Engineer: The target is the flagellar secretion chaperone FliS from Pseudomonadota: MNGLQAYQRVNTQTSIVDADPHKLIQLLYDGALERINMAKARMQAKDFEGKGRLISKTMEIVGGLRSFLDFEKGGELAERLETLYDYMERTLFEANRYNDAAKLDEVARLLRQIKEGWDGIRGEVLSGQQAAV

The starting nanobody, numbered sequentially along its chain, is: QVQLQESGGGLVQAGGSLRLSCAASGSEFQGGIYGWYRQAPGKEREFVAAIFGNALALYADSVKGRFTISRDNAKNTVYLQMNSLKPEDTAVYYCAVLPSLLRNDLYWGQGTQVTVSS

This is the structural model for those sequences.
């Protein structure tokens, strides 16, 4: 996905300048995913200090996402997301402790699933329906 | 609810620096995504920078390397350090917050004018 994705990303950034908070949230998930990818590369290069800093930054982002939840507005969806973010934080801790790239991949997979489904999740909350996920 | 008050705007010559401040009041300071947007005359409001916790800062390509967003949780304040200013940075700068992940709307400050003369 070369030119088409670059075009779509530019078009998406233009849409965020219309004060659409969806794009800010997407950028936040992308920031976490980028740091996971960089941590995997540092682990392969045996730069364990650099890997540790990047995993710690990822854990801070996920912990922030967890504290960012509005349980009053989000109800059951917010509770399910909190459980998932808590799992991610614990999994990142283990990935860091044991230099376990498969655990990094698991967290990345979960973040991608949330990111890709975010519009549907947001739409259900805004319509007053709780997501069953 | 969060309320935002910007300050630090003004007139500066090209190549100069300014630091904008956004004082936030309310119990949601630590959990939100805070950002800066700007609106030049006759143009749409555009993204400049955003910060989430102390872990992630994001920048528009046009300001990357020149602007730095930061926060001071003890003062409930978000900053935008603007270096190497250009005339095209002239705009009203707005602080904004998305207070929670499941909200639909950004909350905005009143704006502060930045004018960069050649």
């Amino acid at each position: 996905m070369n030119g088409l994705q670059a075009y779509q990303r530019v078009n998406t950034q233009t849409s965020i300048v219309d004060a659409d908070p969806h794009k800010l949230i997407q950028l936040l998930y992308d920031g976490a995913l980028e740091r996971i990818n960089m941590a995997k590369a540092r682990m392969q290069a045996k730069d364990f200090e650099g890997k540790g800093r990047l995993i710690s930054k990822t854990m801070e982002i996920v912990g922030g996402l967890r504290s960012f939840l509005d349980f009053e507005k989000g109800g059951e969806l917010a509770e399910r997301l909190e459980t998932l973010y808590d799992y991610m934080e614990r999994t990142l801790f283990e990935a860091n402790r044991y230099n376990d790239a498969a655990k990094l991949d698991e967290v990345a997979r979960l973040l991608r699933q949330i990111k890709e489904g975010w519009d549907g999740i947001r739409g259900e909350v805004l319509s007053g329906q709780q997501a069953a996920v | 609810q969060v309320q935002l008050q910007e300050s630090g705007g003004g007139l500066v010559q090209a190549g100069g620096s300014l630091r904008l401040s956004c004082a936030a009041s309310g119990s949601e300071f630590q959990g939100g995504i805070y950002g800066w947007y700007r609106q030049a005359p006759g143009k749409e409001r555009e993204f400049v920078a955003a910060i989430f916790g102390n872990a992630l800062a994001l920048y528009a390509d046009s300001v990357k390397g020149r602007f730095t967003i930061s926060r001071d949780n003890a003062k409930n304040t978000v900053y935008l350090q603007m270096n190497s200013l250009k005339p095209e940075d002239t705009a009203v700068y707005y602080c904004a917050v998305l207070p929670s992940l499941l909200r639909n709307d950004l909350y905005w400050g009143q704006g502060t004018q930045v004018t960069v003369s050649s």

Analyst: All structures and outcomes here are computed predictions, not measurements.

Engineer: What does Gly31Val + Leu98Phe + Leu102Met do to the starting binder?

Analyst: The modelled interface deteriorates, so the starting design stays. Binder Leu98 originally rests against target Pro21, Ile25 and Phe68, and binder Leu102 against target Gly74 and Trp118. The variant has no reliable placement, leaving the cause open.

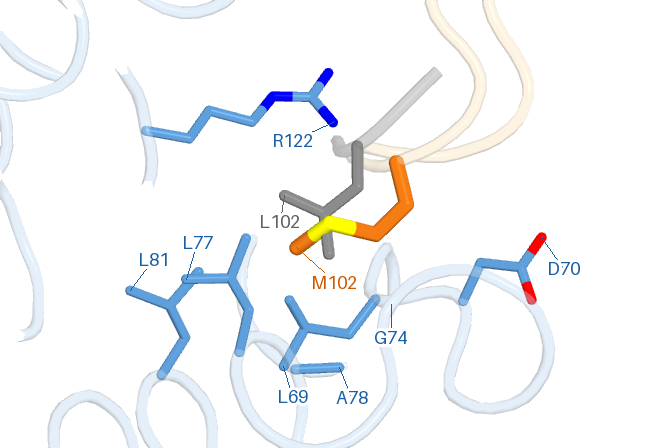
Leu102Met near target Gly74 and Leu77, with the old side chain gray, the new one orange and target residues blue. The close-ups each come from a single predicted structure, whose polar contacts are dashed; some don't hold up in repeat predictions, and the text doesn't count them.

Engineer: And Ile33Val + Leu101Met + Leu102Phe?

Analyst: The modelled interface improves greatly, making this the current lead. The binder shifts, and in CDR3 its Phe102 adds target Asp70, Lys73, Leu77 and Ala78 to leucine's contacts. Its Met101 keeps a backbone hydrogen bond with target Phe68 and reaches target Leu81, while its Val33 loses target Leu28. New hydrogen bonds join binder Ser100 to target Asp70, and binder Tyr37 to target Ala19's backbone. The broader ring plausibly fills its site better, though no substitution is isolated.

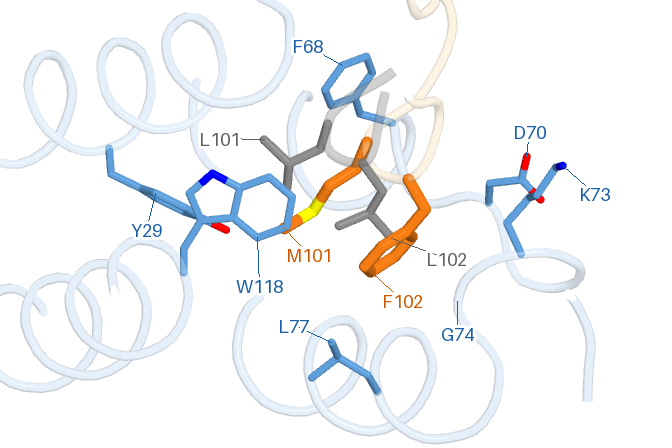
Leu101Met + Leu102Phe among target Phe68, Asp70, Leu77 and Trp118.

Engineer: How does Gly32Thr + Pro99Gly fare?

Analyst: The modelled interface deteriorates sharply, and both are dropped. The original residues only graze target Phe68, and the variant cannot be placed confidently. Glycine permits unusual backbone angles and proline restricts motion, so they may matter for loop shape.

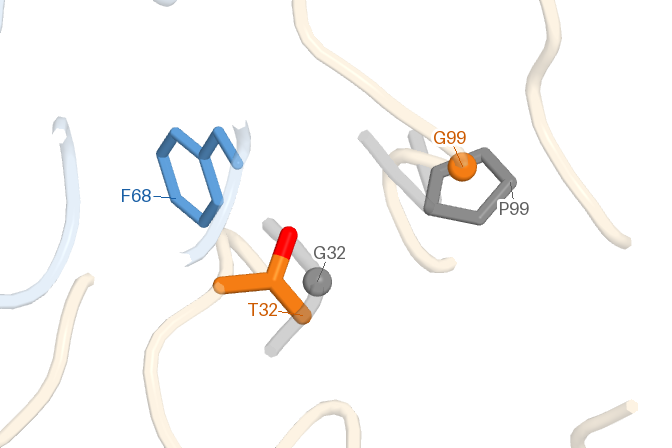
Gly32Thr + Pro99Gly beside target Phe68.

Engineer: What about Ala55Arg + Asn104Leu?

Analyst: The current lead stays, because the modelled interface deteriorates. Binder Arg55 adds a salt bridge with target Glu60, and binder Leu104 settles against target Pro21, Trp118 and Val125, where asparagine made little contact. However, binder Phe102 loses target Trp118, which may outweigh those gains.

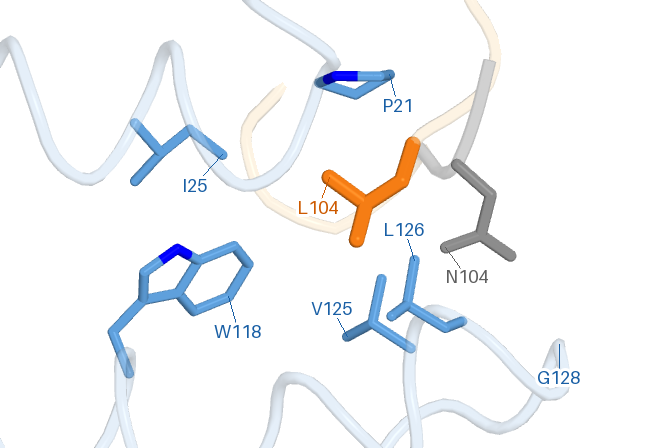
Asn104Leu near target Pro21, Trp118 and Val125.

Engineer: And Ala55Arg + Phe102Ile?

Analyst: The modelled interface deteriorates severely, with no dependable pose, and neither is kept. Arginine still allowed a pose in the previous design, so suspicion falls on binder Ile102, which may not cover the ring's patch around target Gly74, Leu77 and Trp118.

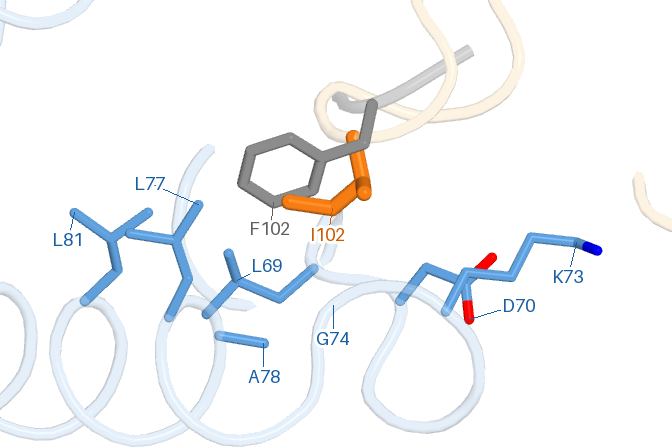
Phe102Ile near target Asp70, Gly74 and Leu77.

Engineer: What follows from Gly31Asn + Pro99Leu + Asp105Arg?

Analyst: The modelled interface deteriorates, leaving the current lead in place. All three positions only skim FliS before and after. Target Ala19 loses binder Tyr37's hydrogen bond and binder Phe47 while gaining binder Leu106, but these changes offer no clear explanation.

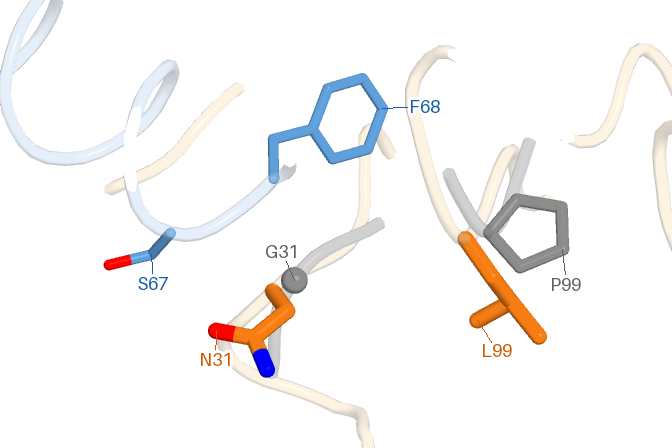
Gly31Asn + Pro99Leu beside target Ser67 and Phe68.

Engineer: How about Glu28Ile + Gly31Asn + Phe52Met?

Analyst: The modelled interface improves, and this becomes the current lead. Binder Asn31 now lies against target Ser67. In CDR2, Met52 retains target Leu28, Ile61, Gly64 and Leu65 but gives up target Phe68; its flexible, nonpolar chain may suit that helical surface. Binder position 28 has no lasting contact either way. Binder Tyr37's hydrogen bond disappears here too, so it seems dispensable. The credit cannot be divided among the three.

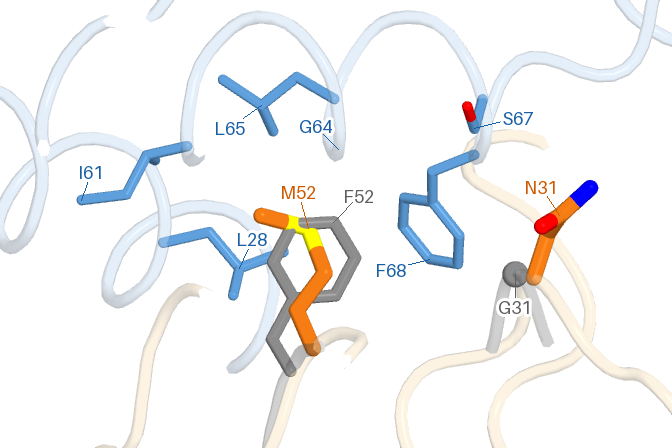
Phe52Met + Gly31Asn near target Leu28, Ile61, Leu65 and Ser67.

Engineer: What does Asn31Ile + Leu58Lys + Leu98Trp give?

Analyst: The modelled interface deteriorates greatly, and the design is discarded without a trustworthy pose. Binder Leu58 had covered target Leu27 and Leu28, where a charge may be unwelcome. Tryptophan might also crowd binder Leu98's site among target Pro21, Leu24, Ile25 and Phe68.

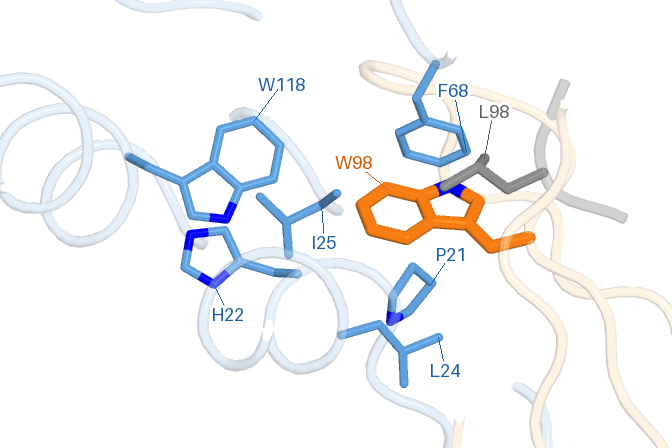
Leu98Trp among target Pro21, Leu24, Ile25 and Phe68.

Engineer: And Leu56Ser + Asn104Phe?

Analyst: The modelled interface holds roughly level, so neither carries forward. Binder Phe104 gains target Trp118, Arg122, Val125 and Leu126, and binder Asn54 hydrogen-bonds to target Glu60's backbone. Meanwhile, binder position 56 trades target Leu28, Gly31 and Ile61 for Glu60. Gains and losses may cancel.

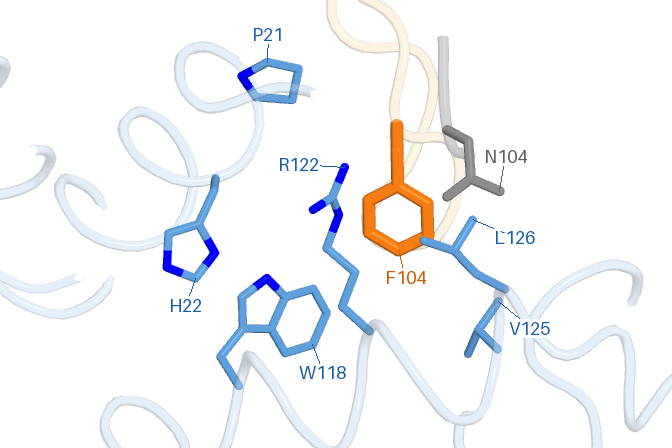
Asn104Phe near target Trp118, Arg122, Val125 and Leu126.

Engineer: What happens with Gly32Ser + Asn54His?

Analyst: The modelled interface deteriorates, and both are set aside. Binder Ser32 brushes target Phe68 as glycine did, and binder His54 loses a faint touch on target Lys57. Packing elsewhere mostly grows, so the contacts do not explain this.

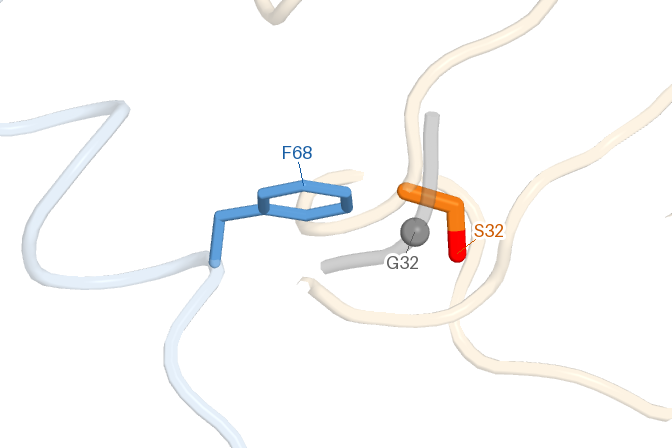
Gly32Ser beside target Phe68.

Engineer: How does Pro99Leu + Phe102Tyr compare?

Analyst: The modelled interface deteriorates steeply, with no reliable placement, and the current lead stands. Binder Phe102 had nestled among target Leu69, Gly74, Leu77, Ala78 and Trp118, where an added hydroxyl may lack room or a partner. Binder Leu99 allowed a pose earlier, which points toward tyrosine without isolating it.

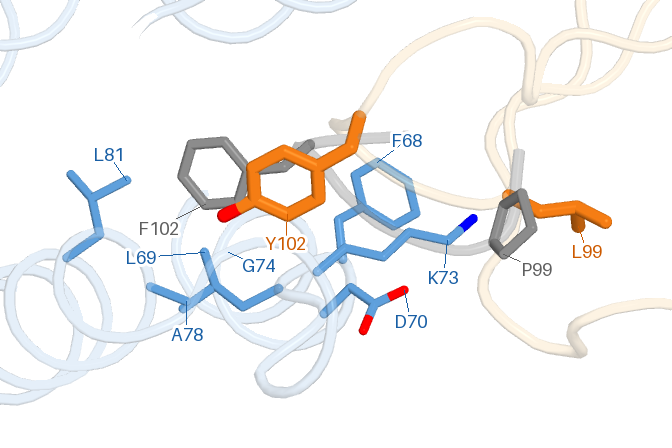
Phe102Tyr + Pro99Leu near target Phe68, Leu69, Gly74 and Ala78.

Engineer: And Gly32Asp + Leu98Val + Phe102Tyr?

Analyst: Again the modelled interface deteriorates greatly, no pose is convincing, and nothing is retained. Tyrosine is the shared suspect, but binder Val98 may also fall short of target Ile25 and Phe68, and aspartate may distort CDR1.

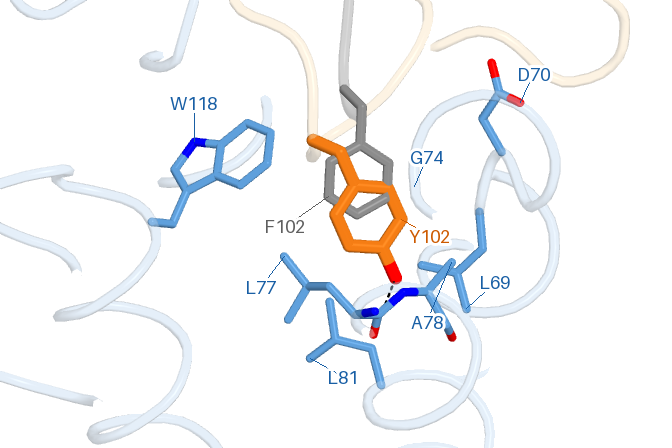
Phe102Tyr among target Gly74, Leu77, Ala78 and Trp118.

Engineer: What about Ala55Gly + Ser100Asn + Asn104Leu?

Analyst: The modelled interface deteriorates sharply, so the current lead remains. There, binder Ala55 meets target Glu60 and Ile61, and binder Ser100 hydrogen-bonds to target Asp70. Either could be disrupted, but the variant's placement is too uncertain to tell.

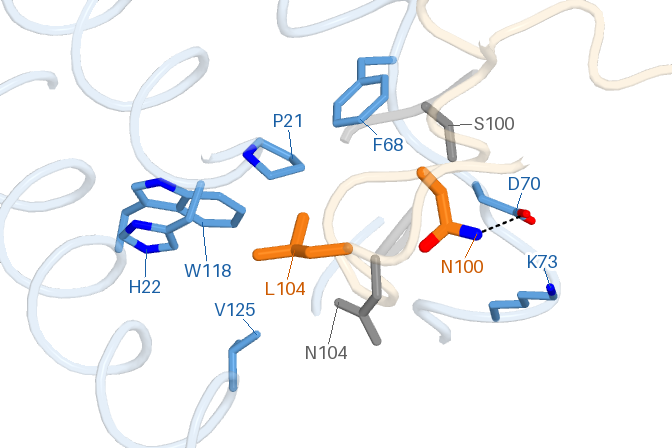
Asn104Leu + Ser100Asn near target Pro21, Asp70 and Trp118.

Engineer: What does Leu56Val + Leu58Phe do?

Analyst: The modelled interface improves, and both enter the current lead. The binder shifts: its Phe58 keeps target Leu27 and Leu28 and adds Ile61, while its Val56 leaves that patch for target Glu60. Binder Asn54 bonds to that glutamate's backbone, as it did alongside Leu56Ser, and binder Met101 reaches target Tyr85. A smaller neighbour may let the ring take over the hydrophobic patch.

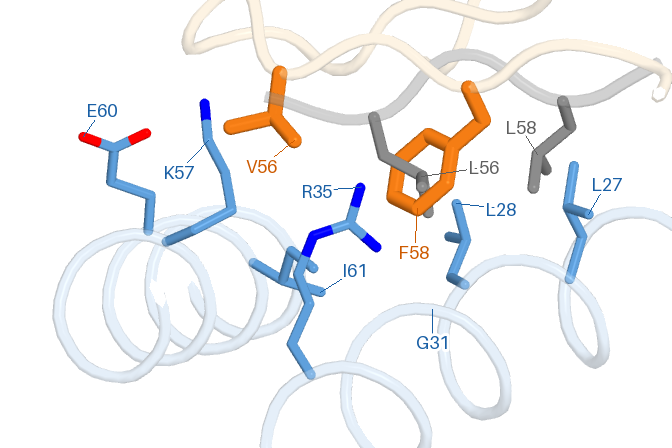
Leu56Val + Leu58Phe near target Leu27, Leu28, Glu60 and Ile61.

Engineer: And Asn54Trp + Pro99Glu + Ser100Ala?

Analyst: The modelled interface deteriorates severely, and none is adopted. The pose moves, binder Trp54 loses the hydrogen bond to target Glu60's backbone, and binder Ala100 cannot make serine's bond to target Asp70. Those losses probably contribute, though binder Glu99, still only grazing target Phe68, may also loosen the loop.

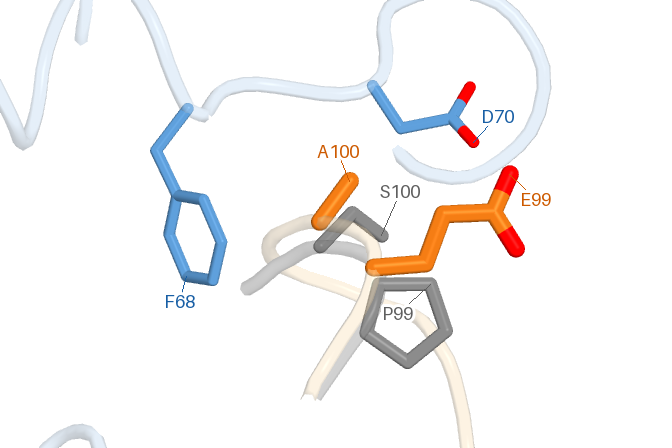
Ser100Ala + Pro99Glu beside target Phe68 and Asp70.

Engineer: How does Ala50Ile + Val56Tyr + Leu106Trp fare?

Analyst: The modelled interface deteriorates greatly, so the current lead is unchanged. Binder Ile50 and Trp106 press against target Leu24, the tryptophan bonds to target Ala19's backbone, and binder Tyr56 swaps target Glu60 for Ile61. Yet the binder shifts, and its Asn31, Phe47 and Met52 lose target Ser67, Leu27 and Leu65, respectively. The added bulk may pry established contacts apart.

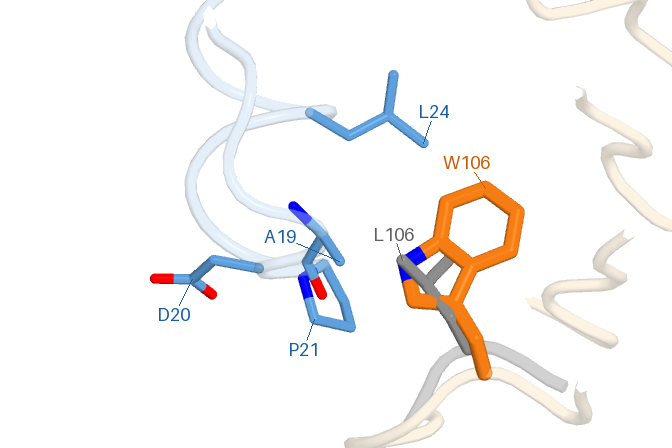
Leu106Trp near target Ala19, Pro21 and Leu24.

Engineer: Which design is best overall?

Analyst: The one combining Glu28Ile + Gly31Asn + Ile33Val + Phe52Met + Leu56Val + Leu58Phe + Leu101Met + Leu102Phe. Its modelled interface improves greatly on the start and is confidently predicted: QVQLQESGGGLVQAGGSLRLSCAASGSIFQNGVYGWYRQAPGKEREFVAAIMGNAVAFYADSVKGRFTISRDNAKNTVYLQMNSLKPEDTAVYYCAVLPSMFRNDLYWGQGTQVTVSS

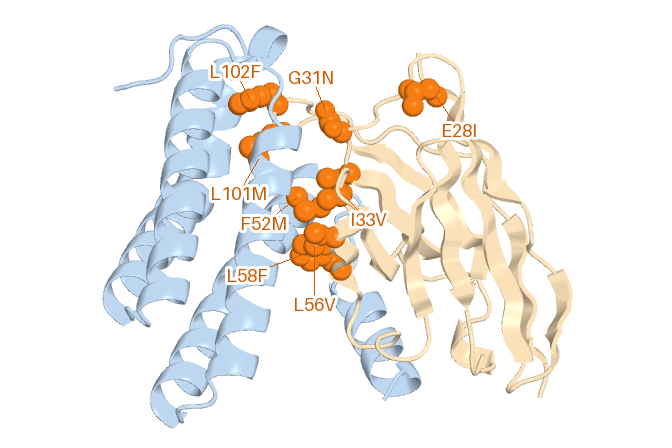
The final complex, with FliS pale blue, the binder pale orange and side chains that differ from the start as orange spheres.

Engineer: What does FliS want from a binder?

Analyst: The predictions favor closely fitted hydrophobic side chains against its helices. In CDR3, that means Leu98 against target Leu24, Ile25 and Phe68, Met101 against target Phe68 and Trp118, and Phe102 beside target Gly74, Leu77 and Ala78. In CDR2, Met52 and Phe58 cover the patch around target Leu28 and Ile61, with a compact residue at binder position 56. Hydrogen bonds complete the fit: binder Asn54 to target Glu60's backbone, binder Ser100 to target Asp70, and binder Met101's backbone to target Phe68's.

They also favor keeping binder Gly32 and Pro99, and disfavor designs with tyrosine or isoleucine at binder position 102, a resized 98, lysine at 58, or combined bulk at 50, 56 and 106. Each preference is inferred from grouped substitutions, and extra contacts alone do not guarantee a better modelled interface.